Mutating a minibinder against HARBI1

The starting design is a helical minibinder of 92 residues that rests its first, second and fourth helices against the putative nuclease HARBI1 from Clupeocephala. All structures here are predicted, and every binding outcome is computed from them rather than measured.

Target sequence: MACPFIQEPVDEEAALNLRRERMVRPRLDVLSFPEDFLFERYRFSLQSITYIHTLLHPYITNLTRRGRALTSEQILCMALRFFANGSFLYNTGDAEHVSKATECRAVSKVCLALKQFLQVFVKFPGHKPVRAVKEEFHRIAGFPNVIGCIDGTHIPIIAPSQNEADYVNRKSIHSINVQIICDAAHIITNVEAKWPGSVHDSRIYCESSLSNRMGQGEIDGLLLGDRGYPCQPTLITPYPEPEPGPQQHFNVAHNRTRFRVEMTIGLLKSRFQCLRHLRVTPERACDIIVACVVLHNIAIIRGEQHPALQIQYPEEDLIHHGDFQDGRVVRDLICRNVFGH

Starting binder: GNEVIEAEFEPIIYLLSAFVDDEDFEEAYEKFEKVLDSDDDDRDENFEEFKEFAEKLIERIQEASEEGDEPKAKRIRTIAEVMELLLKEIGE

Backbone model:
């Protein structure tokens, strides 16, 4: 039993620091904050911040200021706060004695570090065997052979100085159009974050390396997409005017299953609210989007609570493309064989 | 129930899926599924089978990663160290 004249509570920070040292030490008071405060600022529990730091610290070189170097923990926490809220510390009035230039460099360093893990944390069709991926999708609404749900999402940016018109989407907003594919558990299994907002979802997919791999039969299974994509053997879309019976059942199952990607996009944007409007160049925006996608997957695999979900209901039927005949054949076979009874 | 156990394993399963060949990963995943499907009586034994196999895979990853300053080799060493930490924590 501890001596009553030795104040162990006096040095709670030291005891906690023996187990968590170097991971969340940019400000000594971070360890004293409740879990809700950490989630609001960083979107992660202390245990998850520790995990992320352990992965990234070999890649986060110290930032120097005149007379003082920032630790990798400080650099990570600056970036996480930016991803979570979209505000630099100097803009919020927090007295951290850090310039905008230093915070921008911290965000850049963490984005670069997270890119080293992109192929680790974003893998198509996921980190589970293909059979498990298909089974999890099948549990949603009985739709067979699904290995991913695909959609595009626009990330608003400031008007770029060059090629501005390329970035204007049909709602007259400057944006990056980002392709997202997810599994049934909201893991993002593919991301294409390089296309200006004027480019349609179907073109992004058509020109992707994933589309080529799917078309060559390298991956066994199919994607579900909305009617903004042409129906094809590897990317199945709903019937535009379903007949009563099996086609309506098909569309119900299709819509219920594909809703996973809309939920995933909502979770991504709710967790990382910097994605509401990125006041940076298109190249920087794409780097930040990729960093947030990697962090999204880390949050899911570590069992972090979901942020409040904000699903926007975009205009349906954005662009209608003619379906491929072989895509219609595959859709009809699924409909007849699975939903015809 | 199994959601808590699954959450403890997911981080290492995720890393194994990225760094081992398909045959070794399928075996690791089958051992993980066996842990999830276990009764309380069998779970400790099935976990030890998973742990021993995962430790062998981590060792091979470490051996294939030559000592050096290459960015790729550094990433592999970091990942192997993280895998060892995760595996130890599951056993806690």
């Amino acid at each position: 039993m501890a001596c009553p004249f030795i104040q162990e509570p006096v040095d709670e920070e030291a005891a906690l620091n023996l187990r968590r040292e170097r991971m969340v030490r940019p400000r000594l008071d971070v360890l004293s904050f409740p879990e809700d405060f950490l989630f609001e600022r960083y979107r992660f529990s202390l245990q998850s911040i520790t995990y992320i730091h352990t992965l990234l610290h070999p890649y986060i070189t110290n930032l120097t200021r005149r007379g003082r170097a920032l630790t990798s923990e400080q650099i990570l926490c600056m970036a996480l706060r930016f991803f979570a809220n979209g505000s630099f510390l100097y803009n919020t009035g927090d007295a951290e004695h850090v310039s905008k230039a230093t915070e921008c460099r911290a965000v850049s360093k963490v984005c670069l570090a997270l890119k080293q893990f992109l192929q680790v944390f974003v893998k198509f069709p996921g980190h589970k065997p293909v059979r498990a991926v298909k089974e999890e999708f099948h549990r949603i609404a009985g739709f067979p052979n699904v290995i991913g749900c695909i959609d595009g999402t626009h990330i608003p940016i400031i008007a770029p100085s060059q090629n501005e018109a390329d970035y204007v989407n049909r709602k007259s907003i400057h944006s990056i159009n980002v392709q997202i594919i997810c599994d049934a558990a909201h893991i993002i299994t593919n991301v294409e974050a390089k296309w200006p907002g004027s480019v349609h979802d179907s073109r992004i997919y058509c020109e992707s390396s994933l589309s080529n791999r799917m078309g060559q039969g390298e991956i066994d299974g199919l994607l579900l997409g909305d009617r903004g994509y042409p129906c094809q053997p590897t990317l199945i879309t709903p019937y535009p005017e379903p007949e009563p019976g099996p086609q309506q059942h098909f569309n119900v199952a299709h819509n219920r299953t594909r809703f996973r990607v809309e939920m995933t996009i909502g979770l991504l944007k709710s967790r990382f609210q910097c994605l509401r409007h990125l006041r940076v160049t298109p190249e920087r925006a794409c780097d930040i989007i990729v960093a947030c996608v990697v962090l999204h997957n880390i949050a899911i695999i570590r069992g972090e609570q979901h942020p409040a979900l904000q699903i926007q209901y975009p205009e349906e039927d954005l662009i209608h493309h003619g379906d491929f005949q072989d895509g219609r054949v595959v859709r009809d076979l699924i409909c007849r064989n699975v939903f015809g009874h | 129930g199994n959601e808590v156990i699954e959450a403890e394993f997911e981080p290492i399963i995720y890393l194994l899926s990225a760094f081992v060949d398909d045959e070794d990963f399928e075996e690791a995943y089958e051992k993980f599924e066996k842990v999830l499907d276990s009764d309380d009586d069998d779970r400790d034994e099935n976990f030890e089978e998973f742990k021993e196999f995962a430790e062998k895979l981590i060792e091979r990853i470490q051996e294939a990663s030559e000592e050096g300053d290459e960015p790729k080799a550094k990433r592999i060493r970091t990942i192997a160290e993280v895998m060892e930490l995760l595996l130890k924590e599951i056993g806690e």

Binder helix 1 lies across the target's Val120, Phe121, His127 and Ile301. Helix 2 covers the target loop from His127 to Pro129 and forms salt bridges with nearby Arg131. Helix 4 meets a largely hydrophobic target surface made of Tyr51, Leu55, Pro58, Tyr59 and Phe117. Each variant is made from, and compared with, the best design so far, called the reference.

Q: What does F25V, in helix 2, do?

A: Predicted binding is essentially unchanged, and the reference stays. The binder's Phe25 lies against target His127, Lys128 and Pro129, whereas valine only grazes His127. The large ring apparently contributes less than its contacts suggest.

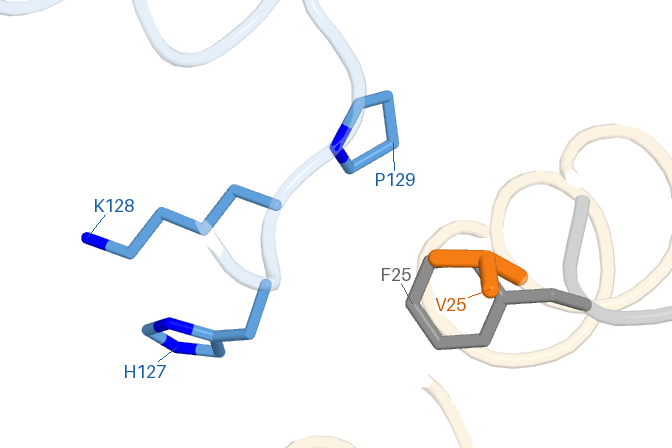
F25V beside target His127, Lys128 and Pro129, with the old side chain gray, the new one orange and target residues blue. These views use one predicted model apiece and draw its polar contacts as dashes; the text follows the consensus of the predictions, so the two can differ.

Q: How does E10Q, in helix 1, fare?

A: Predicted affinity is about the same, so Glu10 remains. Glutamine preserves the hydrogen bond to target His127 and also touches Ile301, suggesting that a negative charge is unnecessary here.

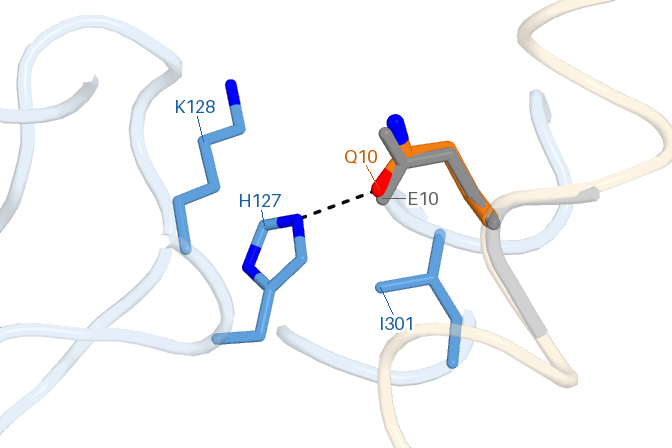
E10Q near target His127, Lys128 and Ile301.

Q: What follows from Y14L, also in helix 1?

A: Predicted binding is improved, and this variant becomes the reference. Leucine gives up the tyrosine's hydrogen bonds to target Asn297 and the Phe121 backbone, along with its contact with Ile187. It keeps Phe121, His127 and Ile301 and adds Val120. A smaller nonpolar side chain may fit this mostly hydrophobic patch more comfortably.

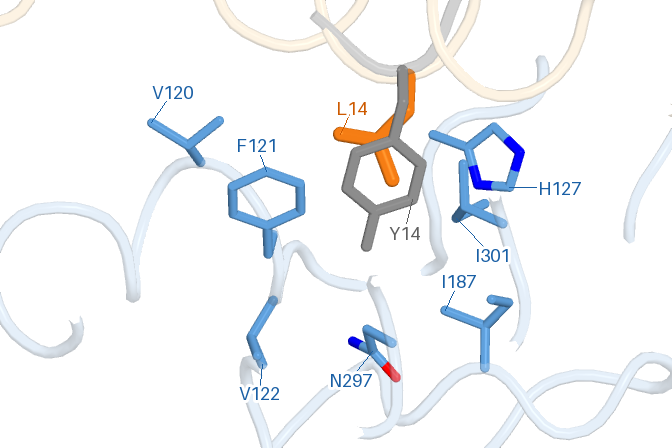
Y14L among target Val120, Phe121, His127, Ile187, Asn297 and Ile301.

Q: What happens with R75L+T78I, in helix 4?

A: Predicted affinity is much lower, and the pair is dropped. In the reference, Arg75 hydrogen-bonds to the backbone of target Gln116 and leans on Phe117, while Thr78 meets target Leu55. Now Leu75 merely brushes target Val120, and Ile78 finds no lasting partner. Poor seating of helix 4 may be responsible, but neither mutation can be blamed individually.

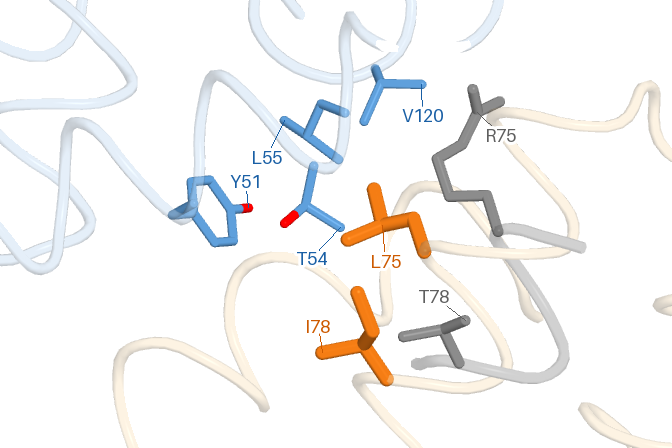
R75L+T78I near target Tyr51, Thr54, Leu55 and Val120, with the old binder laid onto the new pose.

Q: And A7R+P11S+E30R, spanning helices 1 and 2?

A: This set is expected to enhance affinity and is carried forward. Arg7 reaches target Gly303, where alanine only skimmed Ile301. Ser11 trades proline's packing against target Ile301 and Arg302 for a hydrogen bond to Arg302. Arg30 has no stable contact, and the glutamate before it hardly reached target Arg131.

Elsewhere, binder Glu8 gains a salt bridge to Arg302, and binder Leu15 meets Phe121. Removing a proline may let helix 1 settle better, although the mutations' shares cannot be separated.

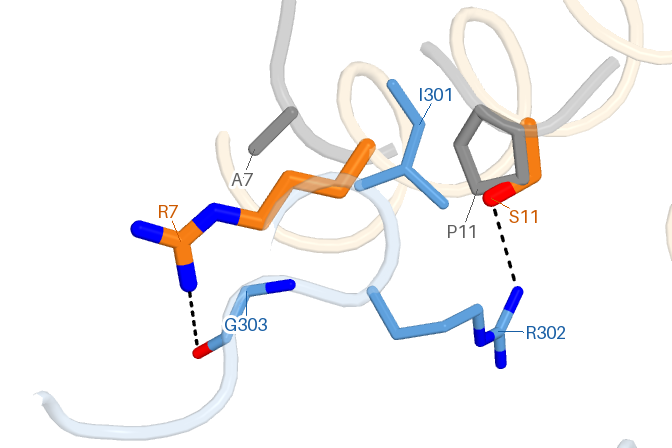
P11S and A7R beside target Ile301, Arg302 and Gly303.

Q: What comes of L14A+T78I, in helices 1 and 4?

A: Predicted affinity is higher, giving a new reference. Ala14 retains target His127 and Ile301 but lets go of Val120 and Phe121. Ile78 spreads over target Leu55, Pro58 and Tyr59, where threonine met only Leu55. A fully nonpolar side chain plausibly suits that surface, though either mutation could supply the gain.

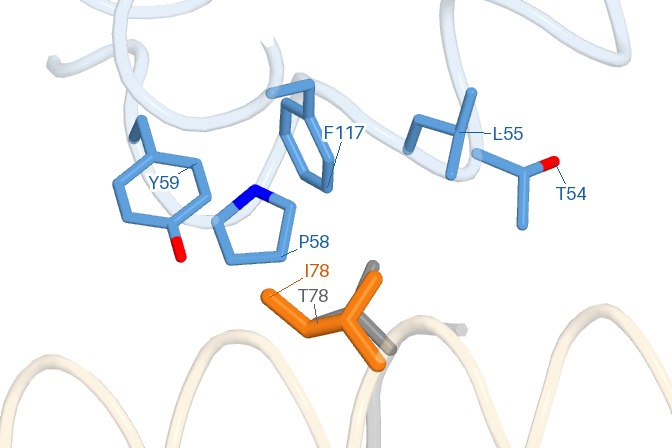
T78I with target Thr54, Leu55, Pro58, Tyr59 and Phe117.

Q: How does Y29A, in helix 2, compare?

A: Predicted binding is sharply reduced, so Tyr29 stays. Its ring covers target Lys128, Pro129 and Ala132, none of which alanine holds, and binder Glu26 also loses its salt bridge to Arg131. The broad aromatic side chain probably anchors helix 2 on this loop.

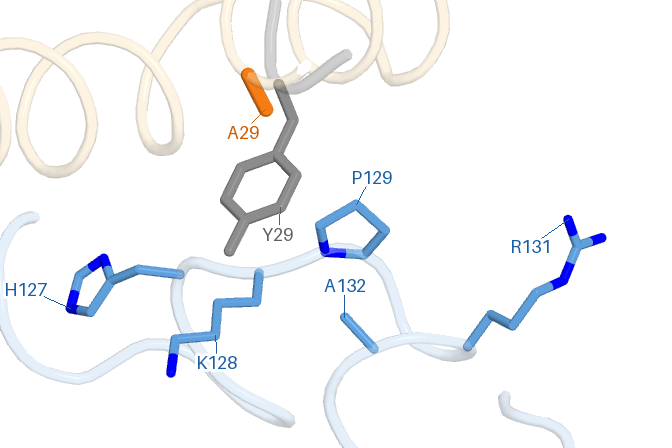
Y29A near target Lys128, Pro129, Arg131 and Ala132.

Q: What about R30H, one residue along?

A: Predicted binding is about level, and Arg30 is retained. Arginine only grazes target Arg131 in the reference, and histidine makes no lasting contact, as befits a position at the margin of the interface.

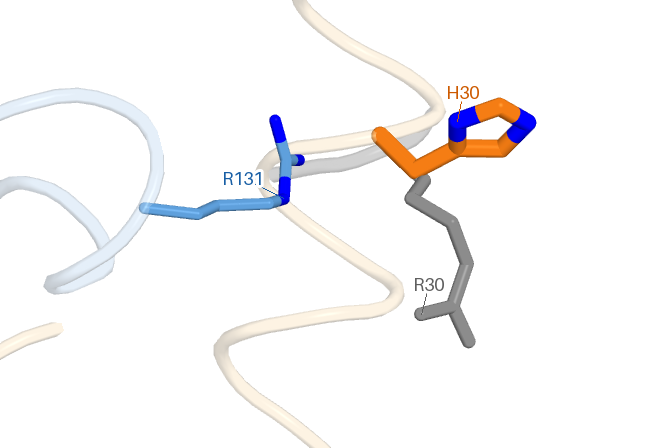
R30H and target Arg131.

Q: What is the effect of V82R, in helix 4?

A: It is expected to reduce affinity greatly and is discarded. Val82 nestles against target Tyr51 and Leu55, where a long, charged side chain would probably be hard to accommodate. The variant cannot be placed reliably on the target, so its own contacts are unknown.

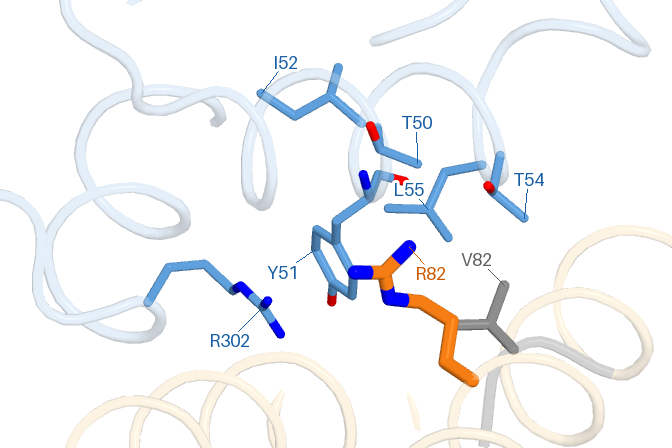
V82R near target Tyr51, Thr54 and Leu55, with the variant laid onto the earlier design's pose.

Q: Where does F25M, in helix 2, lead?

A: Predicted binding is improved, and Met25 joins the reference. Methionine only skims target His127 and Pro129, touching the loop less than phenylalanine does, while binder Glu10 and Glu26 gain packing against His127 and Arg131, respectively. A flexible side chain may help these neighbours settle. Losing the ring is not a sufficient explanation, since valine made little difference earlier.

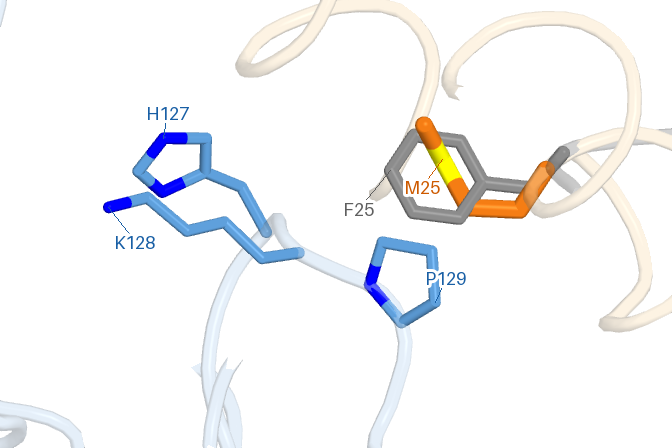
F25M beside target His127, Lys128 and Pro129.

Q: What does K34D, in helix 2, bring?

A: Predicted affinity hardly moves, and Lys34 is kept. Neither side chain engages the target steadily, which probably explains why reversing the charge is tolerated.

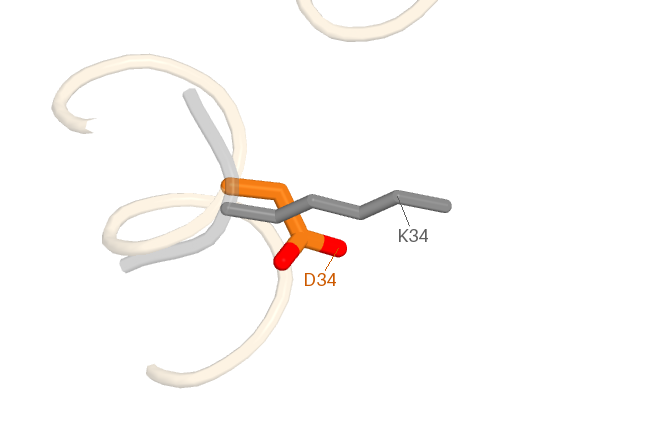
K34D, with no target residue close enough to be drawn.

Q: How does E8L+L15I, in helix 1, turn out?

A: Predicted affinity is far lower, and the reference stands. Leu8 cannot form glutamate's salt bridge with target Arg302, and binder Ser11 loses its hydrogen bond to that residue too. Ile15 gives up leucine's contact with target Phe121 and only brushes Tyr51. The polar losses, the lost packing or both could be responsible.

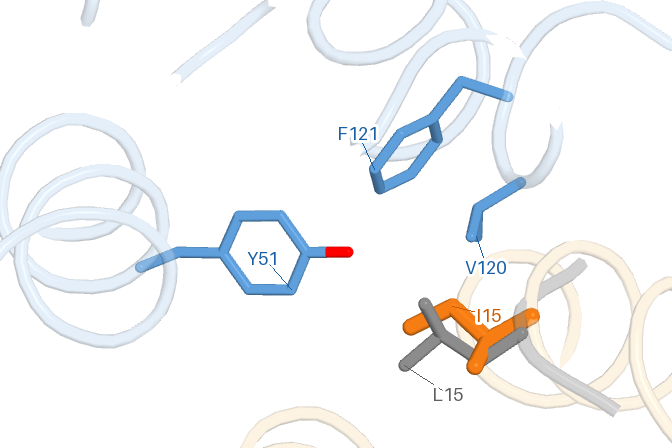
L15I near target Tyr51, Val120 and Phe121.

Q: What results from Y29M+I79V, in helices 2 and 4?

A: Predicted binding is reduced, so neither is adopted. Met29 keeps target Lys128 and Pro129 but misses Ala132, and Val79 keeps target Phe117 but misses Val120. Binder Glu10 also parts from His127, and binder Glu26 loses packing against Arg131. Thinner coverage at either mutated site may account for the decline.

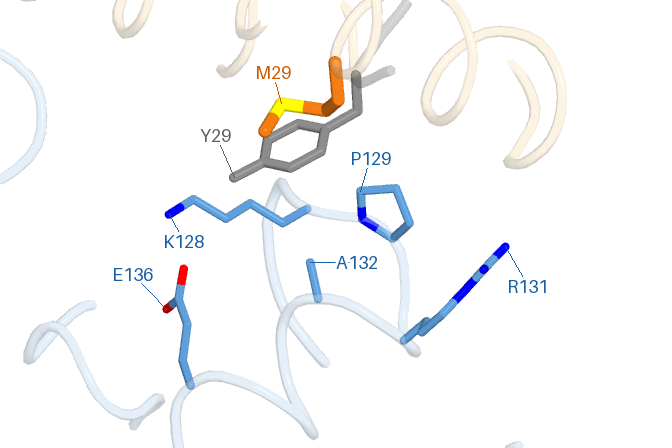
Y29M with target Lys128, Pro129, Arg131 and Ala132.

Q: And E10D+Y29N+E33V, across helices 1 and 2?

A: The combination is expected to reduce affinity and is set aside. Asp10 loses the hydrogen bond to target His127, Asn29 loses tyrosine's hold on the loop, and Val33 cannot form a salt bridge with target Arg131. New packing elsewhere, on target Tyr51 and Pro129, apparently does not compensate. Y29A makes position 29 a likely contributor, but this variant does not isolate it.

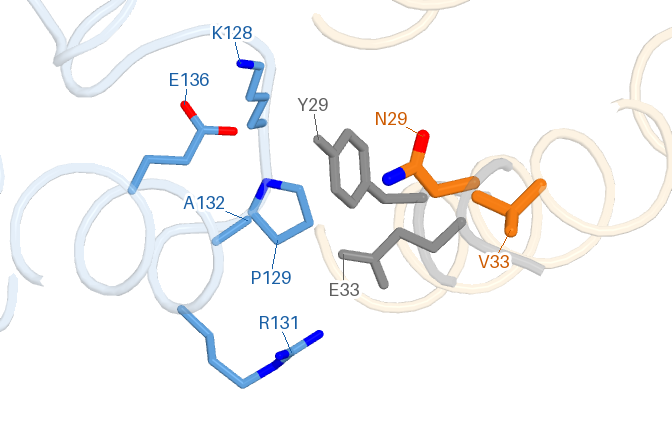
Y29N and E33V near target Lys128, Pro129, Arg131, Ala132 and Glu136.

Q: What does R75L, in helix 4, do by itself?

A: Predicted affinity is higher, and the variant becomes the reference. Arg75 here touches only target Phe117, whereas leucine meets both Phe117 and Val120, and binder Leu86 regains Tyr51. A hydrophobic side chain seems to suit this patch in the present design. Leu75 and Ile78 are now together, the same pair that fared badly earlier, so their effect appears to depend on the rest of the binder.

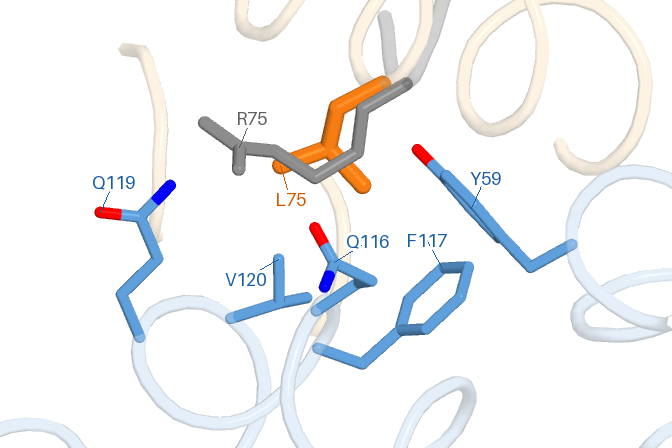
R75L among target Tyr59, Gln116, Phe117 and Val120.

Q: How does E10D, in helix 1, fare by itself?

A: Predicted binding is effectively unchanged, and Glu10 stays. The shorter aspartate loses both the hydrogen bond and the packing with target His127 and just grazes Ile301. Those contacts seem dispensable, which points toward positions 29 and 33 in the earlier triple mutation.

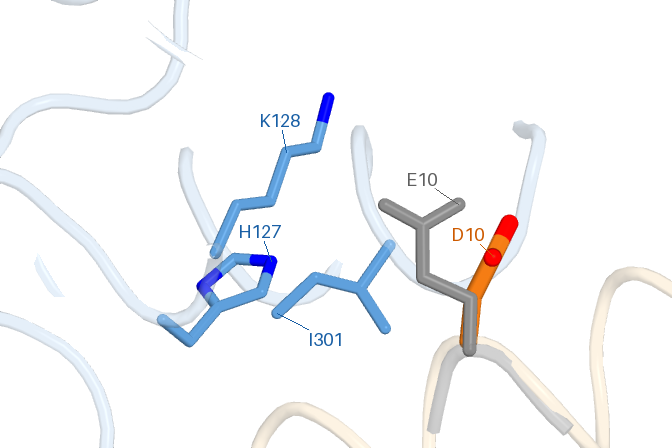
E10D near target His127, Lys128 and Ile301.

Q: What happens with E26H, in helix 2?

A: Predicted affinity is lower, so Glu26 is retained. Histidine still rests on target Pro129 but loses glutamate's salt bridge and packing with Arg131. A negative charge facing that arginine probably matters.

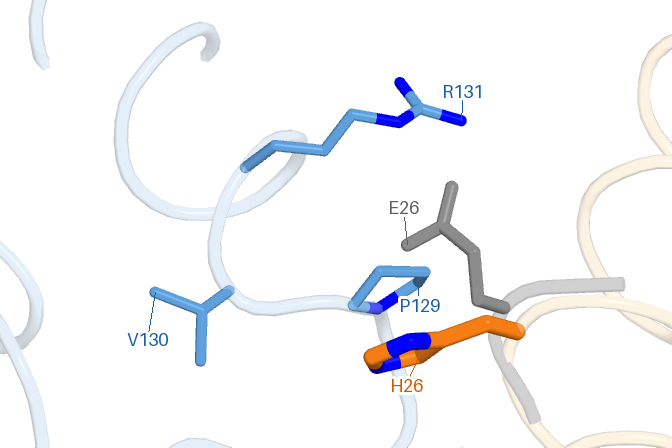
E26H beside target Pro129, Val130 and Arg131.

The best design overall is the reference established by R75L, which carries A7R+P11S+Y14A+F25M+E30R+R75L+T78I relative to the start. Its predicted binding is greatly improved over the starting design, and its interface is modelled with confidence.

Final binder: GNEVIEREFESIIALLSAFVDDEDMEEAYRKFEKVLDSDDDDRDENFEEFKEFAEKLIERIQEASEEGDEPKAKLIRIIAEVMELLLKEIGE

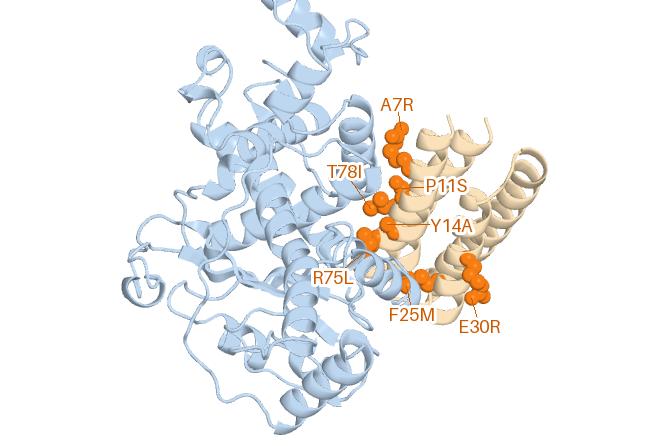
The whole final complex, with the target pale blue, the binder pale orange and side chains that differ from the start as orange spheres.

Against this target, the predictions favor a hydrophobic face on helix 4. Binder Leu75 and Ile79 cover target Phe117 and Val120, while binder Ile78, Val82 and Leu86 cover the patch formed by Tyr51, Leu55, Pro58 and Tyr59. On helix 2, they favor a broad aromatic Tyr29 over the target's Lys128 and Pro129, an acidic residue at 26 facing target Arg131, and methionine at 25. On helix 1, they favor a nonpolar residue smaller than tyrosine at 14. Polar Glu8 and Ser11 facing target Arg302, and Leu15 against target Phe121, also look useful, though that evidence comes from combined mutations.

Binder positions 10, 30 and 34 tolerate the substitutions tried singly. The predictions argue against placing arginine at 82, shrinking Tyr29 or removing the acidic partners of the target's arginines. They also caution against assuming that Leu75 and Ile78 will help in every background.